The target is the chaperone NapD from Alphaproteobacteria.

Target sequence: MARELHISSLVVHARPEAADAIRPAMARLPGIEIHGEANGKFVLTLETESEQTIVDHLNTISLLDGVLAATLVFHHVEELTEAE

Starting nanobody binder: DVQLVESGGGLVQAGGSLRLSCAASGFTVSDYWMYWGRQAPGKGREWVSGILRSGGSIAYASSVKGRFTISRDNAKNTLYLQMNNLKPEDTALYYCAKPRSRSGTNLDDPGDFYWGQGTQVTVSS

Folding the sequences together gives this model.
């Protein structure tokens, strides 16, 4: 069974007044790191071994109160078993 | 060699529906994240929707929310875009895209994809 590592970059646009509530909610999602924030715009990375986590996290973020959009803008996947 | 052939476009009245197909060859469509994009006359390219290898979907264009659905038939190696309640603003060349590599895909870089020739959708008012 091949294991995969998925690394994605996400951009989240939210109402600025909602940022203080949204930030901790996103930060506690497994594999999420917040790399930048200004005026309700967040830049995140997501590292996971599961494609389903990517879908689940995008859906969860999109439903947070004050989030206007959550968009995947970069994706990298590699197989963790050595390719020889 | 990788080939993507779109079909199903045409002239349709506002409010109508079309189903676009993207027949893929030279690779297995379910091994890659696959995408639909479009380009309206005089405008830049924009992504419409994407489908993961697992079958989950990613929505991109807010203007098509609730109207367009991406899907895939693995047995036919074919990607679909179901378009409902079409509007004149949806007039565009529609194309499917395959990432060239799994080593990193920048969705803002057209060079990171193989592209189909496209199928024209024209929505009359």
């Amino acid at each position: 069974m091949a294991r995969e590592l998925h690394i994605s970059s996400l951009v989240v646009h939210a109402r600025p007044e909602a940022a203080d509530a949204i930030r901790p909610a996103m930060a506690r999602l497994p594999g999420i790191e917040i790399h930048g924030e200004a005026n309700g715009k967040f830049v995140l990375t997501l590292e996971t071994e599961s494609e389903q986590t990517i879908v689940d996290h995008l859906n969860t973020i999109s439903l947070l109160d004050g989030v206007l959009a959550a968009t995947l803008v970069f994706h990298h996947v590699e197989e963790l078993t050595e390719a020889e | 060699d990788v080939q993507l052939v779109e079909s199903g476009g045409g002239l349709v009245q506002a409010g109508g529906s079309l189903r676009l197909s993207c027949a893929a060859s030279g690779f297995t469509v379910s091994d890659y994240w696959m995408y639909w994009g479009r380009q309206a006359p005089g405008k830049g390219r924009e992504w419409v929707s994407g489908i993961l290898r697992s079958g989950g979907s990613i929505a991109y264009a807010s203007s098509v929310k609730g109207r367009f659905t991406i899907s895939r038939d693995n047995a036919k190696n074919t990607l679909y875009l179901q378009m409902n309640n079409l509007k004149p603003e949806d007039t565009a060349l529609y194309y499917c895209a395959k990432p060239r590599s799994r080593s990193g895909t920048n969705l803002d870089d057209p060079g990171d994809f193989y592209w189909g020739q496209g199928t024209q959708v024209t929505v009359s008012s």

Every structure and binding effect we discuss is computed, and none is measured.

## Mutant 1: S103->A

We begin in the binder's CDR3 with S103->A, at a serine that only grazes target H76 and V77. Status of the edit: predicted affinity is retained from the starting design, which stays our reference, the best design so far. Alanine grazes the same residues, so the hydroxyl seems to add little.

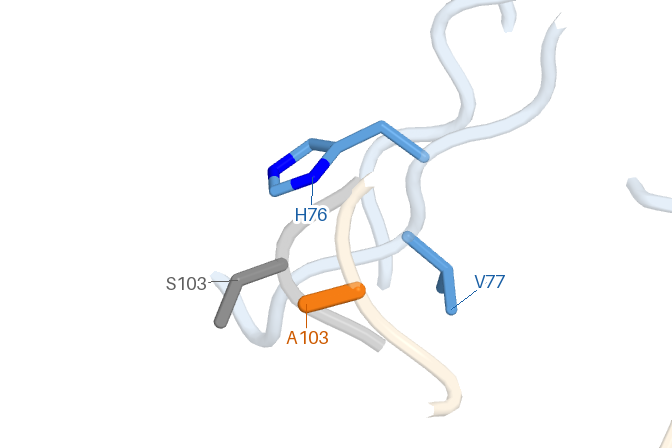
S103->A beside target H76 and V77, with the old side chain gray, the new one orange and target residues blue. The close-ups each come from a single predicted structure, whose polar contacts are dashed; the text goes by what most predictions agree on, which may be fewer bonds.

## Mutant 2: L52->Y

Next, L52->Y replaces a CDR2 leucine resting against E51 and V55 on a target helix. Introduced into this binder, it is a predicted setback for binding. The mutant cannot be placed reliably on the target; perhaps the ring is too bulky for that space.

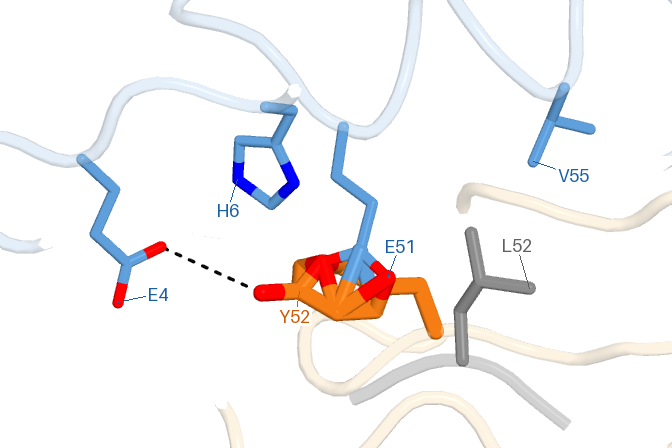
L52->Y with target E4, H6, E51 and V55.

## Mutant 3: N106->D/L107->I

N106->D/L107->I alters CDR3 neighbors. N106 brushes target V73 and F74, while L107 lies along target L72 to F74 and hydrogen-bonds to V73, backbone to backbone. The change is predicted to be neutral for binding, so we keep the reference.

Aspartate now meets target F74, and isoleucine keeps the hold on V73. Binder S103 takes over R102's backbone bond to target V77. Binder R102 also loses its salt bridge to target E4, and binder G104 its bond to target H76, with no apparent net cost.

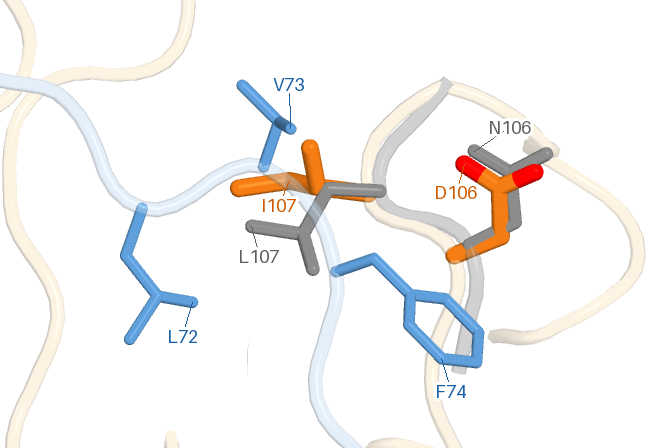
N106->D/L107->I along target L72, V73 and F74.

## Mutant 4: R53->S/D112->N

R53->S/D112->N removes two charges. In CDR2, R53 forms salt bridges with target E4 and E51; in CDR3, D112 has no lasting target contact. The resulting complex is predicted to be looser than with the reference. Its geometry is uncertain, but losing a positive charge beside two glutamates is a plausible cause.

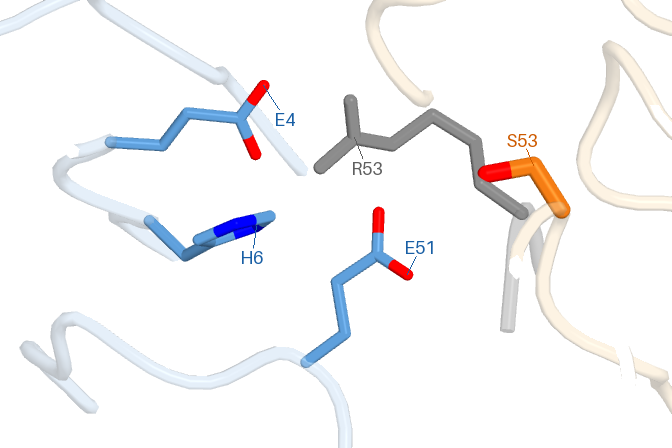
R53->S near target E4, H6 and E51.

## Mutant 5: R53->A/T105->S

R53->A/T105->S trims that same arginine and a CDR3 threonine whose backbone pairs with target H75. Status: predicted affinity is diminished versus the reference. We have no dependable structure, but serine can make the same backbone bond, so suspicion falls on the missing arginine.

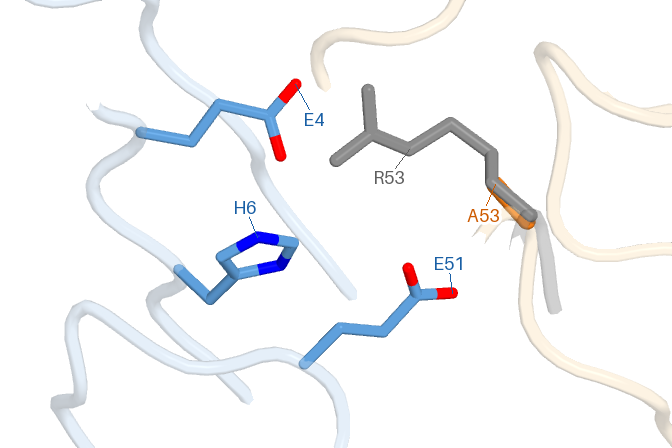
R53->A near target E4, H6 and E51.

## Mutant 6: W33->L/R102->V

Now take W33->L/R102->V. The CDR1 tryptophan hydrogen-bonds to target E51 and nestles against E51, I54, L72 and H75. The CDR3 arginine pairs with target E4 and holds V77 through packing and a backbone bond.

In this binder, the pair is a computed setback for binding. No clear binding mode emerges. Leucine lacks the ring's breadth and hydrogen-bond donor, and valine lacks the charge, so either could matter.

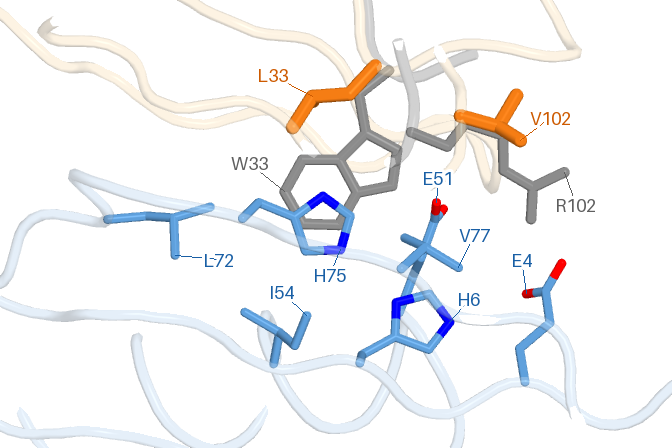
W33->L/R102->V among target E4, E51, I54, L72, H75 and V77.

## Mutant 7: R102->S/N106->V

R102->S/N106->V again replaces the arginine at target E4 and V77, along with the asparagine skimming target V73 and F74. The change is predicted to hurt binding. Without a trustworthy structure the cause stays open, particularly since mutant 3 tolerates losing that salt bridge.

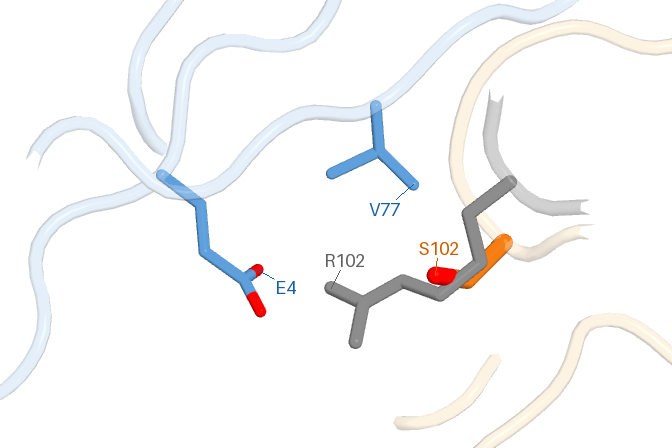
R102->S, overlaid on the reference's pose, near target E4 and V77.

## Mutant 8: R53->P/N106->G

R53->P/N106->G removes the arginine bridging target E4 and E51, plus the asparagine near target V73 and F74. We expect a looser complex than with the reference. The new contacts are unclear, but proline offers neither charge nor a backbone NH, and glycine may make CDR3 floppier.

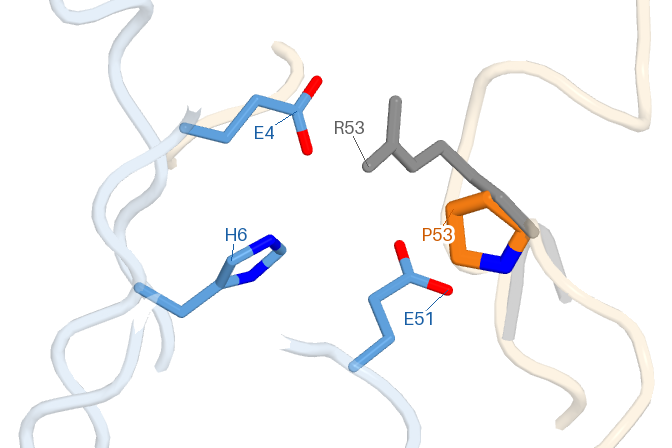
R53->P, overlaid on the reference's pose, near target E4, H6 and E51.

## Mutant 9: G104->S

G104->S adds a small side chain to a CDR3 glycine whose backbone hydrogen-bonds to target H76. Status: predicted affinity is greatly improved, and this becomes the reference.

Serine now bonds to target H76 through its side chain. Binder S62 gains a bond to the backbone of target L68, and binder S103 takes over the pairing with target V77 from R102, which also loses its salt bridge. Serine probably helps by supplying a hydroxyl and restraining the loop along the target strand.

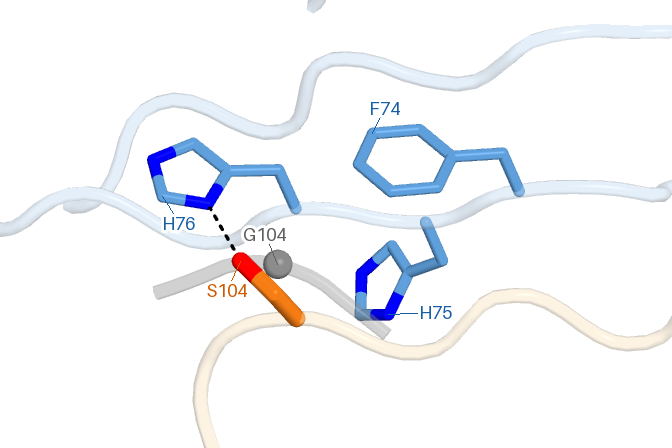
G104->S beside target F74, H75 and H76.

## Mutant 10: L52->F/S54->D

Back in CDR2, L52->F/S54->D replaces the leucine against target E51 and a serine that bonds to E51 through both backbone and hydroxyl. Introduced here, the pair is a large predicted setback for binding. The complex is poorly defined. Aspartate might repel the glutamate, and phenylalanine might crowd the helix, as we suspect of tyrosine.

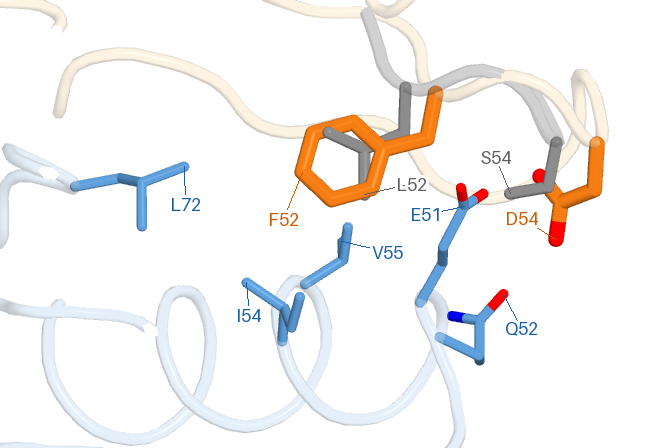
L52->F/S54->D with target E51, Q52, I54, V55 and L72.

## Mutant 11: S54->H/S104->Y

S54->H/S104->Y puts rings in place of the serines bonded to target E51 and H76, respectively. The change is predicted to hurt binding badly. No reliable arrangement is found; one or both sites may have room only for a small side chain.

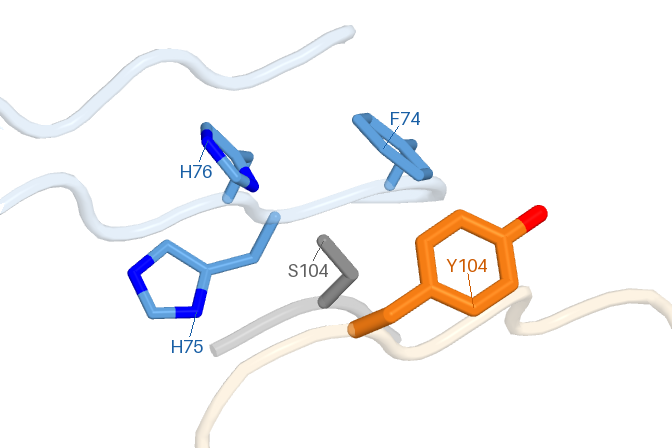
S104->Y, overlaid on the reference's pose, beside target F74, H75 and H76.

## Mutant 12: S57->I/I58->M

S57->I/I58->M changes a CDR2 serine that hardly reaches target V55 and an isoleucine leaning on target L58. The modelled complex is likely tighter than with the reference, so we carry both edits forward.

Binder I57 stays peripheral, while M58 spans target L58 and L72. Binder Y60 loses its packing against target L72, and S62 its bond to target L68. Flexible methionine may fill the hydrophobic space between helix and strand better, though neither edit is tested alone.

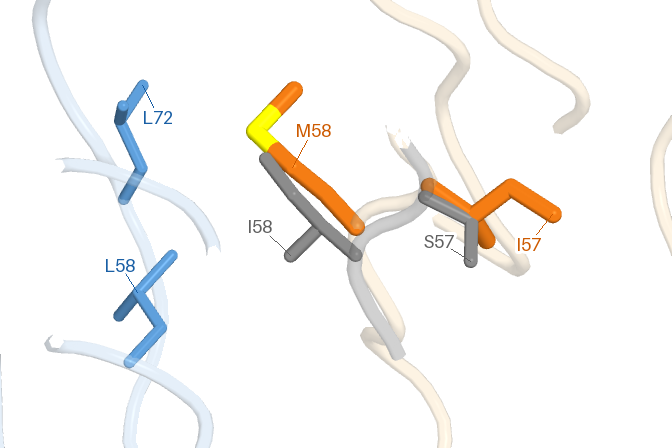
S57->I/I58->M with target L58 and L72.

## Mutant 13: L107->R

L107->R puts a charge where CDR3 leucine sits against target V73 and pairs with its backbone. In this binder, it is an expected setback for binding.

Arginine keeps the backbone pairing and reaches target L72, packing there and bonding to its backbone. Meanwhile, the binder's framework Y60 loses its own bond to that backbone and its contact with target T71. Arginine may be displacing a more useful partner.

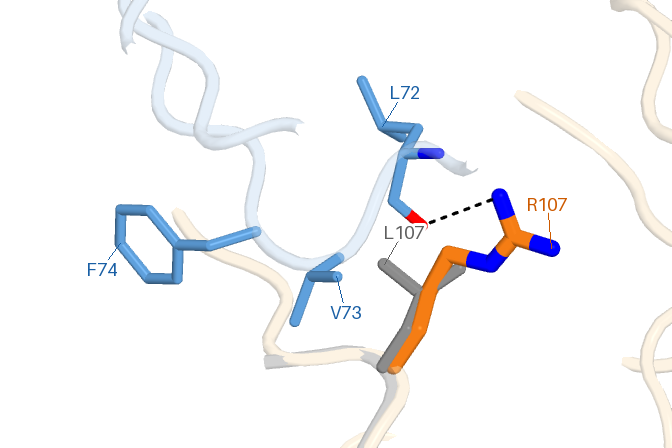
L107->R along target L72, V73 and F74.

## Mutant 14: W33->T/T105->Y

W33->T/T105->Y shrinks the tryptophan spanning target E51, I54, L72 and H75, and enlarges the threonine paired with H75. The change hurts predicted binding.

Binder T33 scarcely reaches target H75. Tyrosine adds packing and a hydrogen bond there, but binder S104 lets go of target H76, and binder L52 of target V55. The new ring apparently cannot make up for these losses.

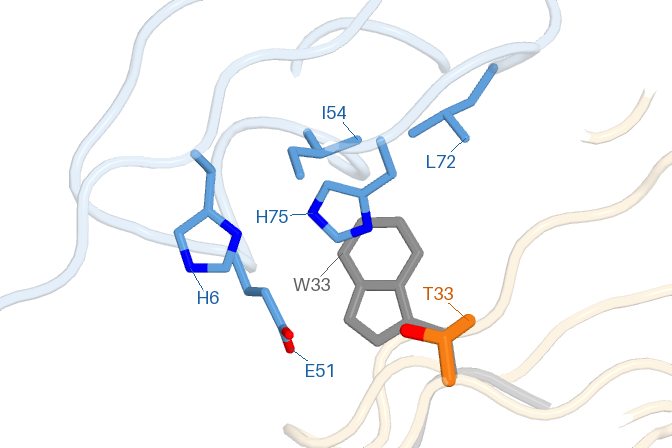
W33->T among target H6, E51, I54, L72 and H75.

## Mutant 15: R53->S/S104->G

R53->S/S104->G removes the arginine paired with target E4 and E51 and the hydroxyl bonded to target H76. The complex is predicted to be far looser than with the reference.

Binder S53 hydrogen-bonds to target E51 without a salt bridge, and G104 offers target H76 only its backbone. Binder R102 returns to target E4 and V77, while S103 loses its V77 pairing and Y60 leaves target T71 and L72. Both edits plausibly contribute.

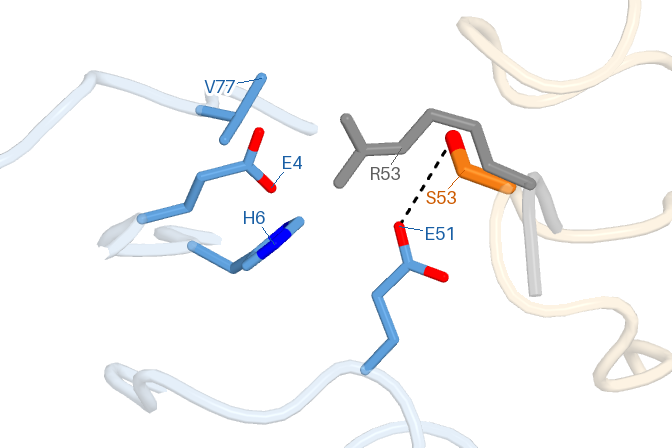
R53->S with target E4, H6, E51 and V77.

## Mutant 16: G56->L/D108->L

G56->L/D108->L places leucines at a CDR2 glycine and a CDR3 aspartate, which only brush target V55 and V73, respectively. Status: predicted affinity is improved, and both edits join the reference.

Binder L56 now covers target E51, Q52 and V55, although L52 gives up V55, and binder L108 settles against target V73. Extra buried nonpolar surface is the likely reason, but we cannot divide the credit.

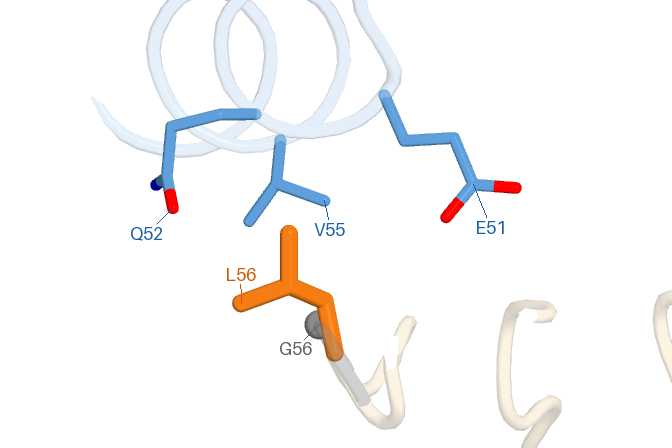
G56->L beside target E51, Q52 and V55.

## Mutant 17: I57->E

I57->E charges a CDR2 position with only glancing contact to target V55. Introduced into this binder, it is predicted to be neutral for binding, and the reference stands. Glutamate stays just as peripheral, which may explain the tolerance, even though binder R53 loses its packing and backbone bond with target E51.

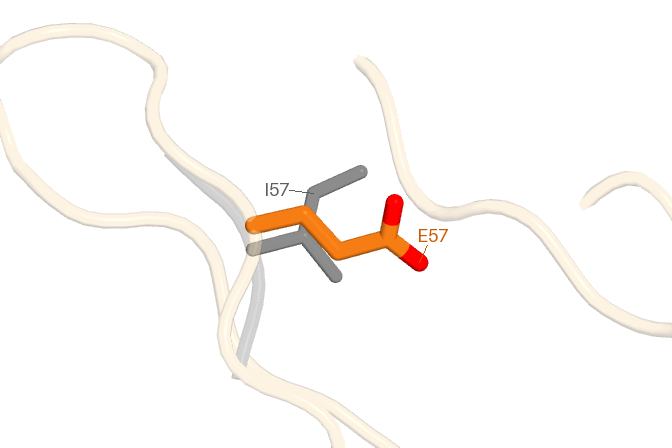
I57->E, with no target residue near enough to draw.

## Mutant 18: I57->V/S104->G

I57->V/S104->G shortens the isoleucine near target V55 and removes the hydroxyl bonded to target H76. The change is predicted to hurt binding severely.

Valine makes no lasting contact, and glycine reaches target H76 through its backbone. Binder R102 regains target E4 and V77, but binder L56, M58 and Y60 lose packing against target E51, L58 and T71, respectively. Given mutants 9 and 17, the missing serine is the likelier cause.

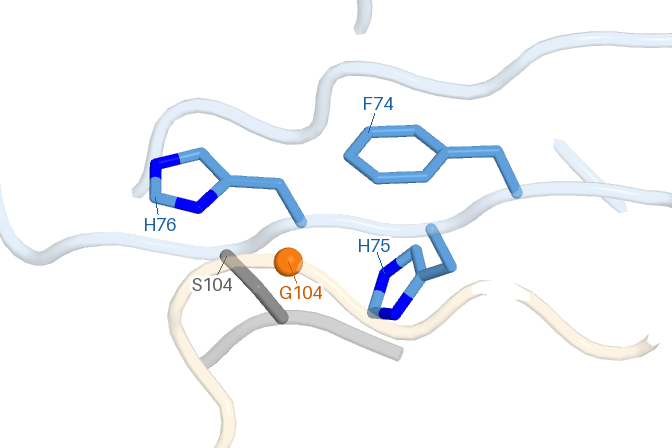
S104->G beside target F74, H75 and H76.

## Mutant 19: W33->L/S103->W

W33->L/S103->W removes the tryptophan at target E51, I54, L72 and H75, and installs one where the CDR3 backbone bonds to target H76 and V77. We expect a far looser complex than with the reference.

Binder W103 keeps those bonds and adds packing against target V77. However, L33 only skims target L72, and binder Y60 loses target T71 and L72. Every mutant lacking W33 fares worse, which points to that ring, although it is never changed alone.

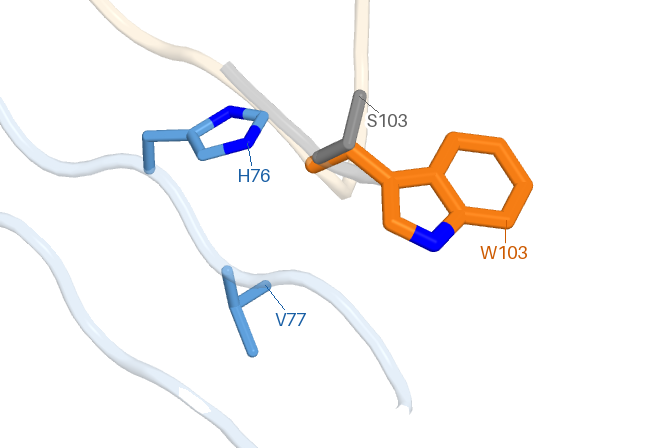
S103->W beside target H76 and V77.

## What the predictions favor

Our best design is mutant 16, carrying G56->L/S57->I/I58->M/G104->S/D108->L. Its interface is confidently modelled, and its predicted binding is far better than the starting design's.

Final sequence: DVQLVESGGGLVQAGGSLRLSCAASGFTVSDYWMYWGRQAPGKGREWVSGILRSGLIMAYASSVKGRFTISRDNAKNTLYLQMNNLKPEDTALYYCAKPRSRSSTNLLDPGDFYWGQGTQVTVSS

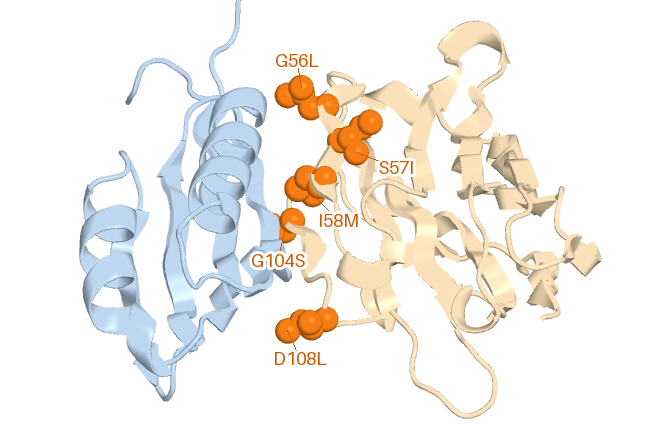
The whole final complex, with the target pale blue, the binder pale orange and side chains that differ from the start as orange spheres.

So what does NapD want? Around target E51, the predictions favor a binder with a broad, hydrogen-bonding ring at W33, a positive charge at R53 that also reaches target E4, a small hydroxyl at S54 and an aliphatic L52.

Along the target strand from T71 to V77, they favor backbone pairing by binder positions 103, 105 and 107, with Y60 holding target T71 and L72. Serine at binder position 104, bonded to target H76, is the clearest single gain. Nonpolar side chains at binder positions 56, 58 and 108 extend the packing, on the evidence of paired edits, while 57 appears tolerant.

The predictions argue against glycine at binder position 104, rings at 52 and arginine at 107. With less certainty, they also warn against shrinking W33, removing R53's charge, putting an acid at 54, or crowding 54 and 104 with large side chains.